The target is the addiction module antidote protein of the HigA family.

Target sequence: MMNPPHPGSLLRRRIVPALGLNVTEFSKKLGMSRAAVSRVLHEHAAISPDLAVKLEHGGIGNAKHWLTMQANYELWHAEHKEQNHIERFAAV

Starting nanobody, numbered sequentially along the chain: QLQLVESGGGLVQAGGSMRLSCAASRNVADAIVGWHRQAPGKQRELVAKIQGEEIEYADSVKGRFTISRDNTKNTVYLQMNSLKVEDTAVYYCAAVLLRPLDVYWGQGTQVTVSS

Structure prediction before any mutation:
């Protein structure tokens, strides 16, 4: 699987501009602090379940889909960093 | 996939009227559709958007511009009345789809308002 983008990038680069909002207005509509929203948009924080639900209620995607995109991003990065060798637990 | 094609731009005298069309390649009734504009040297700005029956306008165009939708033609319109020189810009249509979640932009249509 190719390196999936952080879903906050989709919000920052495509969705928020297409809605005609700046970060302050977007944050107000979500009922969240500008700082918290900005961290997600700039890929410094994950899309939380709370944010995913708020996006769905605002008519922007599905909450489960937002969380799946976030999980795919985090899983790719976990798989592509150095890991200790782990023996299979079910070895006979 | 969704294609958006703007049409209806051109040259018009100040005080005149013009209607822009945004033709979608498929149904966009449950999308958020907006008209944006970008004047030379300025950032792109929202002019109007429609989502279901909810409509929003930029303050600079309230009372002069009207957004409307014809779902039988998959087309969103922007009626522009009492045009001013400062309305000169490239006008873009954008759609935010719910299923699948994605964003599409048209290529733009030039509107030029002469004094």
């Amino acid at each position: 699987m190719m390196n999936p983008p952080h879903p906050g990038s989709l919000l920052r680069r495509r969705i928020v501009p297409a809605l005609g909002l700046n970060v302050t207005e977007f944050s107000k509509k979500l009922g969240m602090s500008r700082a918290a929203v900005s961290r997600v948009l700039h890929e410094h924080a994950a899309i939380s379940p709370d944010l995913a639900v708020k996006l769905e209620h605002g008519g922007i995607g599905n909450a489960k889909h937002w969380l799946t995109m976030q999980a795919n991003y985090e899983l790719w990065h976990a798989e592509h960093k150095e890991q200790n060798h782990i023996e299979r637990f079910a070895a006979v | 996939q969704l294609q958006l094609v703007e049409s209806g731009g051109g040259l018009v005298q100040a005080g005149g009227s013009m209607r822009l069309s945004c033709a979608a390649s498929r149904n966009v009734a449950d999308a958020i559709v907006g008209w944006h504009r970008q004047a030379p040297g300025k950032q792109r700005e929202l002019v109007a958007k429609i989502q279901g029956e909810e409509i929003e306008y930029a303050d600079s165009v309230k009372g002069r511009f009207t957004i409307s939708r014809d779902n039988t033609k998959n087309t969103v319109y922007l009626q522009m009345n009492s045009l001013k020189v400062e309305d000169t810009a490239v006008y873009y249509c954008a759609a935010v789809l719910l299923r699948p979640l994605d964003v599409y932009w048209g290529q733009g249509t030039q509107v030029t308002v002469s004094s």

All structures and binding effects described here are computed predictions, and none has been measured.

## Variant 1: positions 32 and 56

The starting nanobody, which is the initial reference, receives p.Ile32Val and p.Glu56Met. Ile32 in CDR1 rests against target Leu19, and Glu56 in CDR2 forms a salt bridge with target Lys29. The variant scores below the reference and is set aside.

The shorter Val32 still reaches Leu19, whereas Met56 makes no lasting contact with the target. Losing the charge pair is a plausible cost, but the effects of the two mutations cannot be separated.

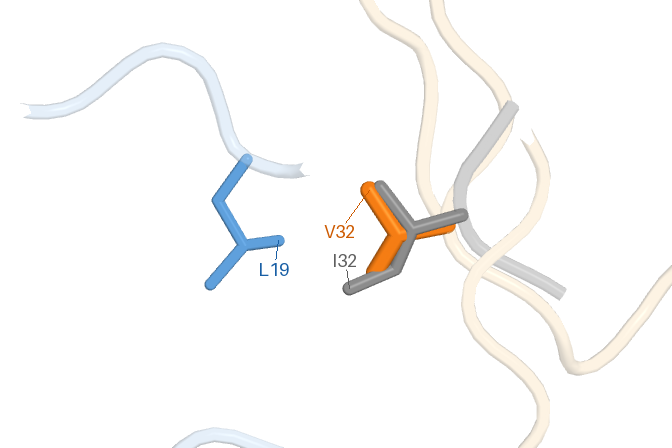
The p.Ile32Val site beside target Leu19, with the old side chain in gray, the new one in orange and the target in blue. Dashes in these pictures mark polar contacts in a single prediction; the text follows the consensus of the predictions, so the two can differ.

## Variant 2: position 49

In CDR2, p.Lys49Tyr replaces a lysine that donates a hydrogen bond to the backbone of target Leu19. Predicted binding is reduced, so lysine stays.

The variant cannot be placed reliably on the target, leaving its contacts unknown. A flexible chain ending in an amino group may reach the backbone carbonyl in a way that a rigid ring cannot.

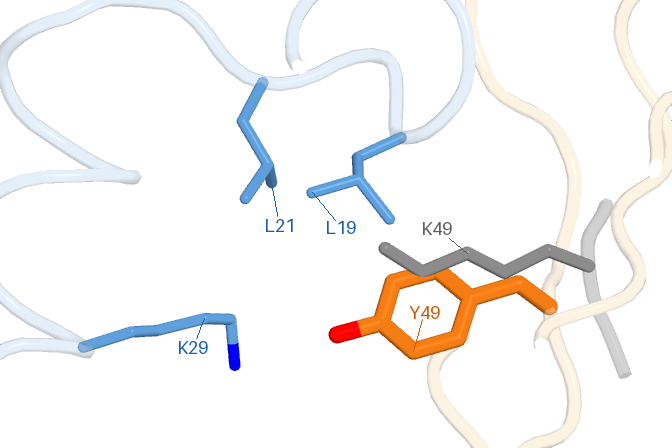
The p.Lys49Tyr mutation with target Leu19, Leu21 and Lys29.

## Variant 3: position 102

Binder Asp102, in CDR3, forms a salt bridge with target Arg14, and p.Asp102Tyr exchanges it for a neutral aromatic residue. The mutation is computed to be strongly unfavorable and is dropped.

No dependable bound structure emerges. Tyrosine removes the negative charge near Arg14 and adds considerable bulk to the loop, and either change could be responsible.

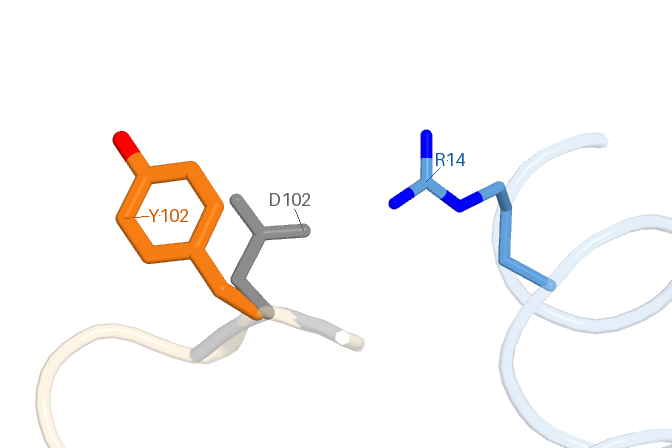
A view of p.Asp102Tyr with target Arg14.

## Variant 4: position 103

The mutation p.Val103Tyr alters a CDR3 residue that lies against target Arg14 and Ile15 and hydrogen-bonds to Arg14 through its own backbone. This variant is predicted to bind far worse, and valine is retained.

Its position on the target is uncertain. A backbone hydrogen bond holds the main chain close to the target helix, which probably leaves too little room for a large ring.

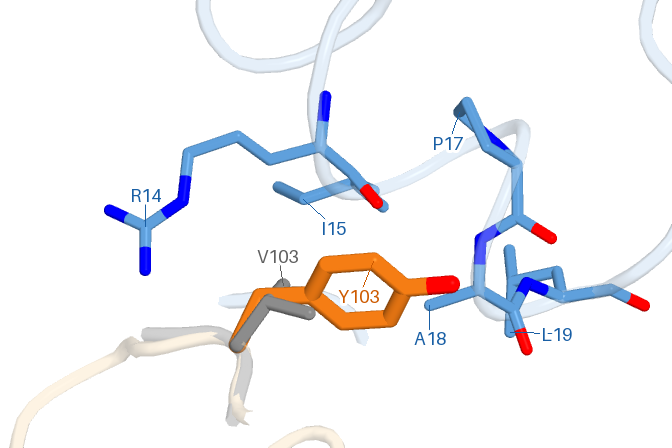
The p.Val103Tyr variant laid onto the reference pose, with target Arg14, Ile15, Pro17, Ala18 and Leu19.

## Variant 5: positions 49 and 101

Here p.Lys49Phe is combined with p.Leu101Ile. Binder Lys49 hydrogen-bonds to the backbone of target Leu19, while Leu101 in CDR3 nestles among target Ile15, Ile60, Gly61 and Trp66. The pair scores far below the reference, and neither mutation is kept.

The modelled complex is too uncertain to show new contacts. Phenylalanine has no side-chain hydrogen-bond donor, and isoleucine branches closer to the backbone than leucine, which may spoil the fit in a hydrophobic pocket. How much each contributes is unknown.

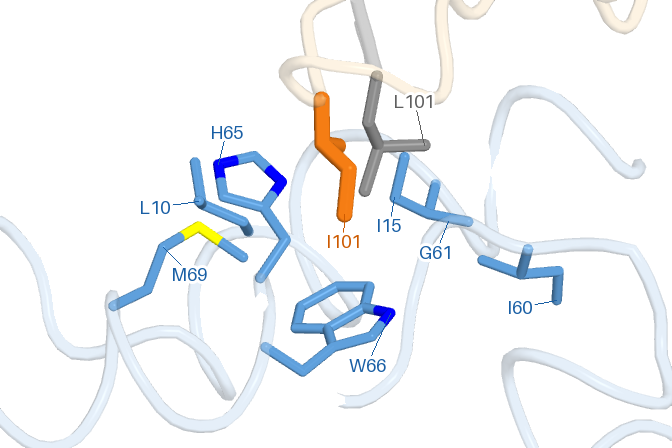
The p.Leu101Ile site among target Leu10, Ile15, Ile60, Gly61, His65, Trp66 and Met69.

## Variant 6: position 103

With p.Val103Asp, an acidic side chain replaces the binder valine that touches target Arg14 and Ile15. Predicted binding is sharply reduced, and the reference stands.

There is no trustworthy pose to inspect. Aspartate is close to valine in size and could in principle pair with arginine, but the site appears to need nonpolar contact. Partly burying a carboxylate would also carry the cost of stripping away its water.

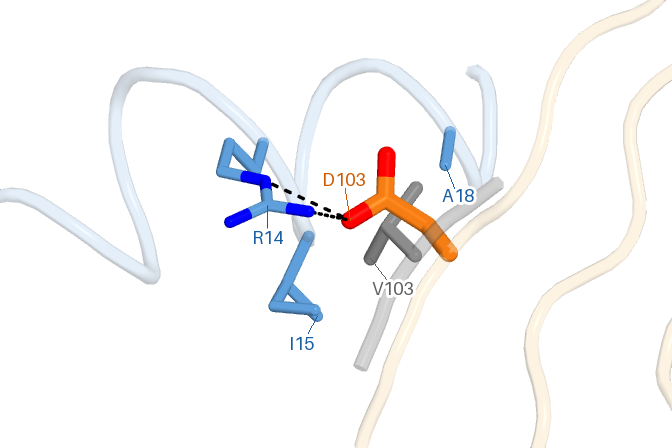
The p.Val103Asp mutation with target Arg14, Ile15 and Ala18.

## Variant 7: position 103

The mutation p.Val103Trp puts the largest aromatic side chain where valine meets target Arg14 and Ile15. It is computed to be highly unfavorable and is not adopted.

The prediction does not settle on a binding arrangement. Hydrophobic character alone seems insufficient here, and, as with tyrosine, crowding against the helix is a likely explanation.

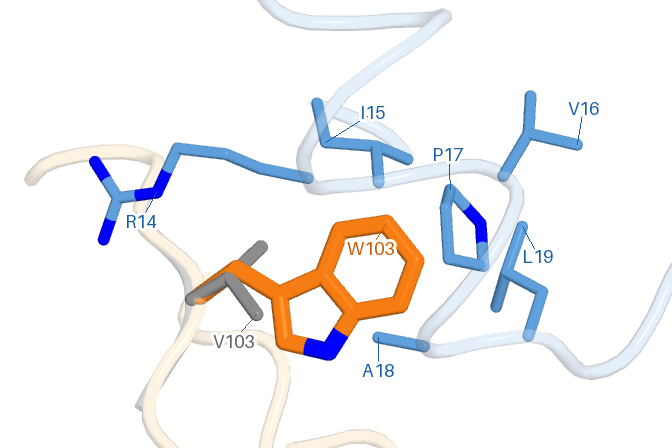
The p.Val103Trp variant superimposed on the reference pose, with target Arg14 through Leu19.

## Variant 8: position 99

In CDR3, p.Arg99Glu reverses the charge of a residue that has no persistent contact with the target. The variant is predicted to bind better and becomes the reference.

Glu99 likewise has no stable partner in this model, but binder Leu101 now also touches target Leu10. The benefit may be indirect, through a small adjustment of the loop that seats Leu101 more fully, or through a more suitable overall charge.

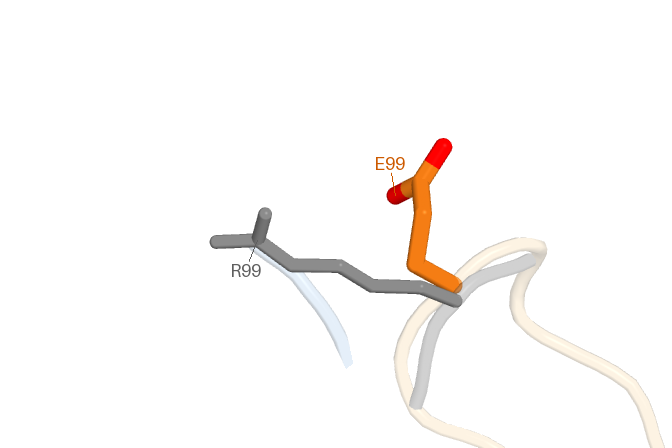
The p.Arg99Glu site, with no target residue near enough to be drawn.

## Variant 9: position 102

On the reference carrying Glu99, p.Asp102Leu replaces the aspartate that pairs with target Arg14. The result scores far below that reference, so aspartate remains.

No reliable set of contacts is available. Leucine is much nearer to aspartate in shape than tyrosine is, so bulk alone is unlikely to explain both results. The carboxylate probably matters, whether for attraction to the target or for the conformation and solvation of the loop.

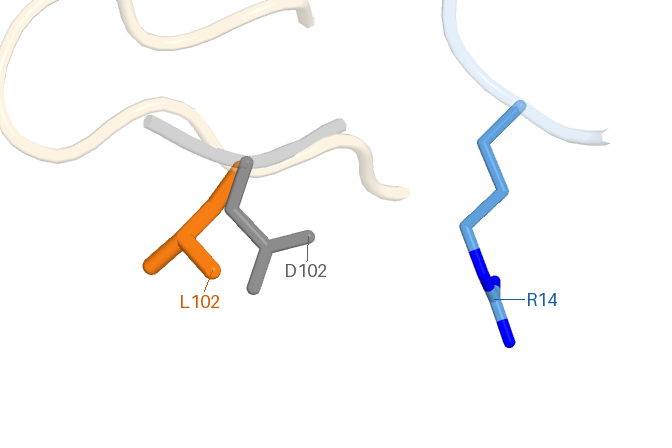
A view of p.Asp102Leu with target Arg14.

## Variant 10: position 103

The mutation p.Val103Gln introduces a neutral, polar side chain in place of the valine lying on target Arg14 and Ile15. Predicted binding is greatly reduced, and the mutation is discarded.

How this variant would sit on the target is unresolved. Glutamine is neither charged nor aromatic, which suggests that extra length or polarity is enough to disturb this closely fitted site.

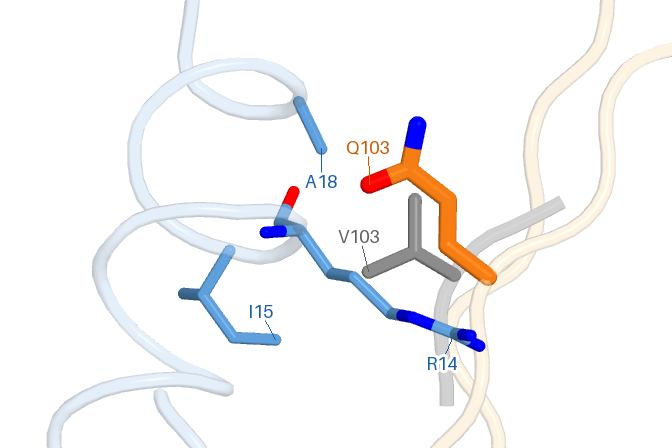
The p.Val103Gln mutation alongside target Arg14, Ile15 and Ala18.

## Variant 11: positions 55 and 100

This variant joins p.Ile55Thr in CDR2 with p.Pro100Arg in CDR3. Neither original residue touches the target consistently. Predicted binding is improved, and both mutations pass into the reference.

Thr55 and Arg100 make no sustained contact either, but the interface shifts elsewhere. Binder Val96 now meets target Ala18, and binder Leu98 gains contact with target Leu19 and a backbone-to-backbone hydrogen bond with target Gly61. In exchange, binder Ile32 leaves Leu19, binder Gln51 loses a hydrogen bond to the backbone of target Gly58, and the salt bridge from binder Asp102 to target Arg14 disappears.

Removing proline's backbone constraint may let CDR3 settle differently, although neither mutation is tested alone. The result also suggests that the value of Asp102 does not rest solely on a fixed salt bridge.

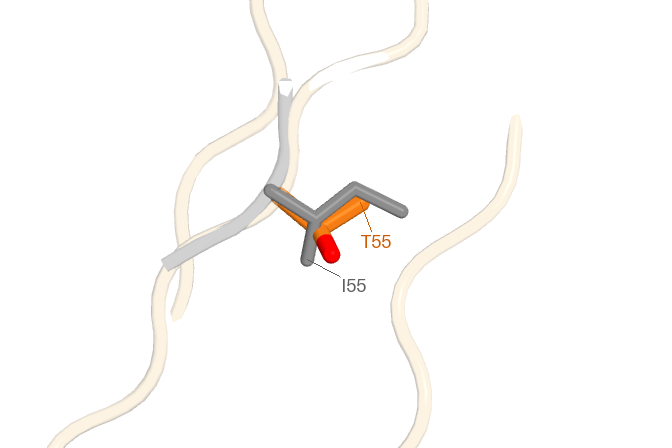
The p.Ile55Thr site, with the previous binder laid onto the new pose and no target residue close enough to show.

## Variant 12: positions 49 and 101

The mutations p.Lys49Asp and p.Leu101Ile are made together. In the reference, Lys49 bonds to the backbone of target Leu19, and Leu101 is surrounded by target Leu10, Ile15, Ile60, Gly61 and Trp66. The combination is predicted to bind much worse and is left behind.

It yields no credible placement on the target. Aspartate cannot replace lysine as a donor to a carbonyl, and isoleucine may fit the pocket poorly. Both variants containing Ile101 suffer large losses, but each also changes Lys49, so isoleucine cannot be singled out.

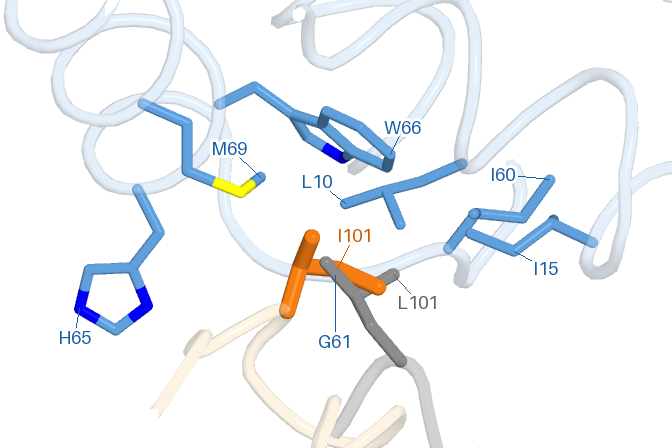
The p.Leu101Ile mutation with target Leu10, Ile15, Ile60, Gly61, His65, Trp66 and Met69.

## Variant 13: position 103

With p.Val103Ala, the binder side chain that now touches target Arg14, Ile15 and Ala18 is shortened to a methyl group. The change is computed to be very unfavorable, and the reference keeps valine.

Ala103 preserves the backbone hydrogen bond and the packing with Arg14 but no longer reaches Ile15 or Ala18. Binder Leu98 loses its contact with target Leu19 and its hydrogen bond to target Gly61. A backbone hydrogen bond that the reference makes between binder Glu99 and target Gly59 also goes.

Binder Ile32 regains Leu19, Leu101 picks up target His65, and the Asp102 salt bridge returns, yet these do not compensate. Valine's methyl branches probably both fill space against the helix and help position the rest of CDR3.

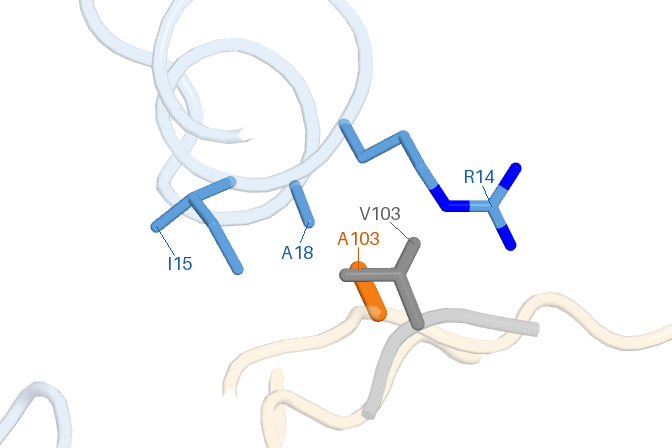
The p.Val103Ala site with target Arg14, Ile15 and Ala18.

## Variant 14: position 52

In CDR2, p.Gly52Arg places a long, positively charged side chain at a position with no regular target contact. The variant scores above the reference and takes its place.

Arg52 does not engage the target in any lasting way, so the contacts do not explain the gain. Reduced loop flexibility or a longer-range charge effect is possible.

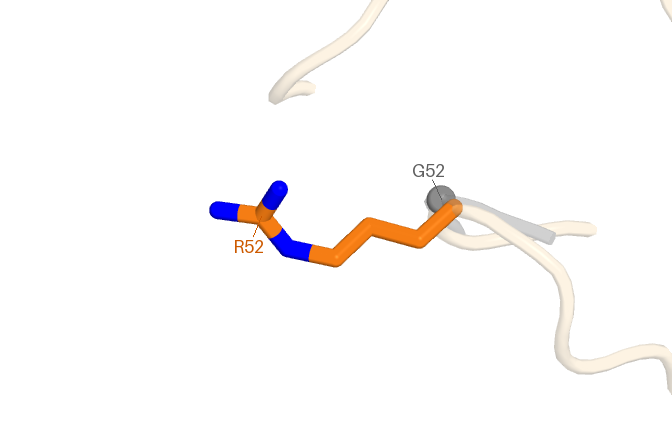
The p.Gly52Arg site, with no target residue within drawing distance.

## Variant 15: position 101

The mutation p.Leu101Phe enlarges the binder residue lodged among target Leu10, Ile15, Ile60, Gly61 and Trp66. Predicted binding is severely reduced, and leucine stays.

The bound arrangement is too doubtful to interpret. Because phenylalanine remains hydrophobic, its size and flat shape are the likelier problems in this pocket.

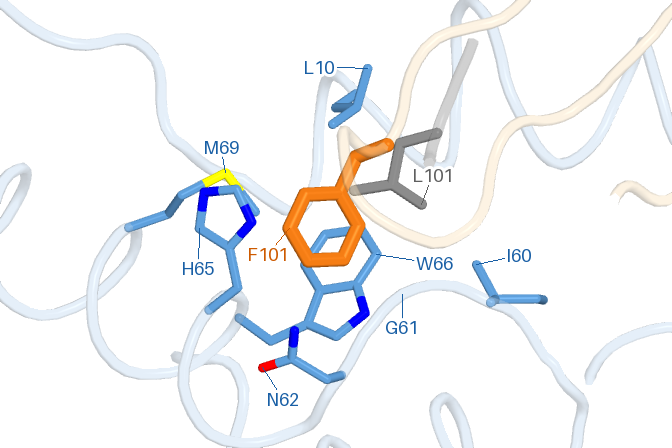
The p.Leu101Phe mutation with target Leu10, Ile60, Gly61, Asn62, His65, Trp66 and Met69.

## Variant 16: position 101

With p.Leu101Tyr, a ring bearing a hydroxyl replaces the same leucine, in the pocket lined by target Leu10, Ile15, Ile60, Gly61 and Trp66. The variant scores far below the reference and is not carried forward.

Tyr101 keeps Leu10, Gly61 and Trp66, adds target His65 and Met69, and hydrogen-bonds to His65 and the backbone of target Asn62. However, it gives up Ile15 and Ile60. Binder Leu98 also loses target Leu19, and binder Glu99 loses its backbone bond to target Gly59. The ring seems to be accommodated at the expense of the original hydrophobic fit, a loss the new hydrogen bonds apparently cannot repay.

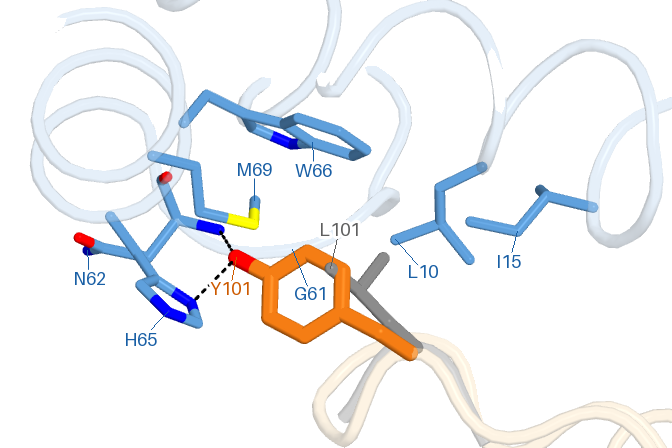
The p.Leu101Tyr mutation with target Leu10, Ile15, Gly61, Asn62, His65, Trp66 and Met69.

## The design and the target's preferences

The best design overall is variant 14, which carries p.Gly52Arg, p.Ile55Thr, p.Arg99Glu and p.Pro100Arg. It is predicted to bind far better than the starting nanobody, and its interface is modelled with confidence.

Its sequence is: QLQLVESGGGLVQAGGSMRLSCAASRNVADAIVGWHRQAPGKQRELVAKIQREETEYADSVKGRFTISRDNTKNTVYLQMNSLKVEDTAVYYCAAVLLERLDVYWGQGTQVTVSS

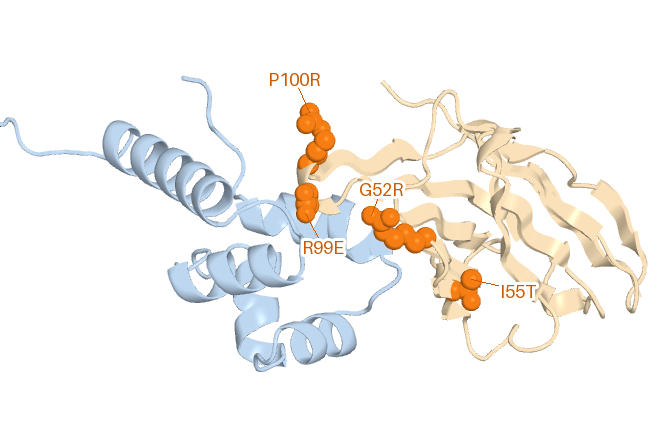
The whole final complex, with the target in pale blue, the binder in pale orange and side chains that differ from the start as orange spheres.

The predictions favor a binder whose CDR3 lays aliphatic side chains across the target helix around Arg14 to Leu19 and the target loop from Gly59 to Gly61. Binder Leu101 fills the pocket formed by Leu10, Ile15, Ile60, Gly61 and Trp66. Binder Val103 rests on Arg14 and Ala18, with its backbone bonded to Arg14. Binder Leu98 spans Leu19, Gly59 and Ile60, while the backbones of Leu98 and Glu99 bond to those of target Gly61 and Gly59, respectively.

Around this core, binder His36, Val96 and Trp105 gather on target Ala18, with His36 also bonding to its backbone, and binder Leu46 covers target Gly20. These supporting positions and Leu98 are not varied, so their tolerance is unknown.

Among the side chains tried, the predictions prefer leucine at binder position 101, where aromatic rings are best avoided and isoleucine is untested on its own. At 103 they prefer valine over smaller, aromatic, polar or acidic replacements. They also favor keeping Lys49 as a donor to the target backbone, and keeping Asp102 even though its salt bridge is absent from the final model. Every variant that replaces a contacting residue is predicted to bind worse. The computed gains all come from CDR2 and CDR3 positions that had no stable target contact when mutated, which favors preserving the contacting side chains and varying the loop residues around them.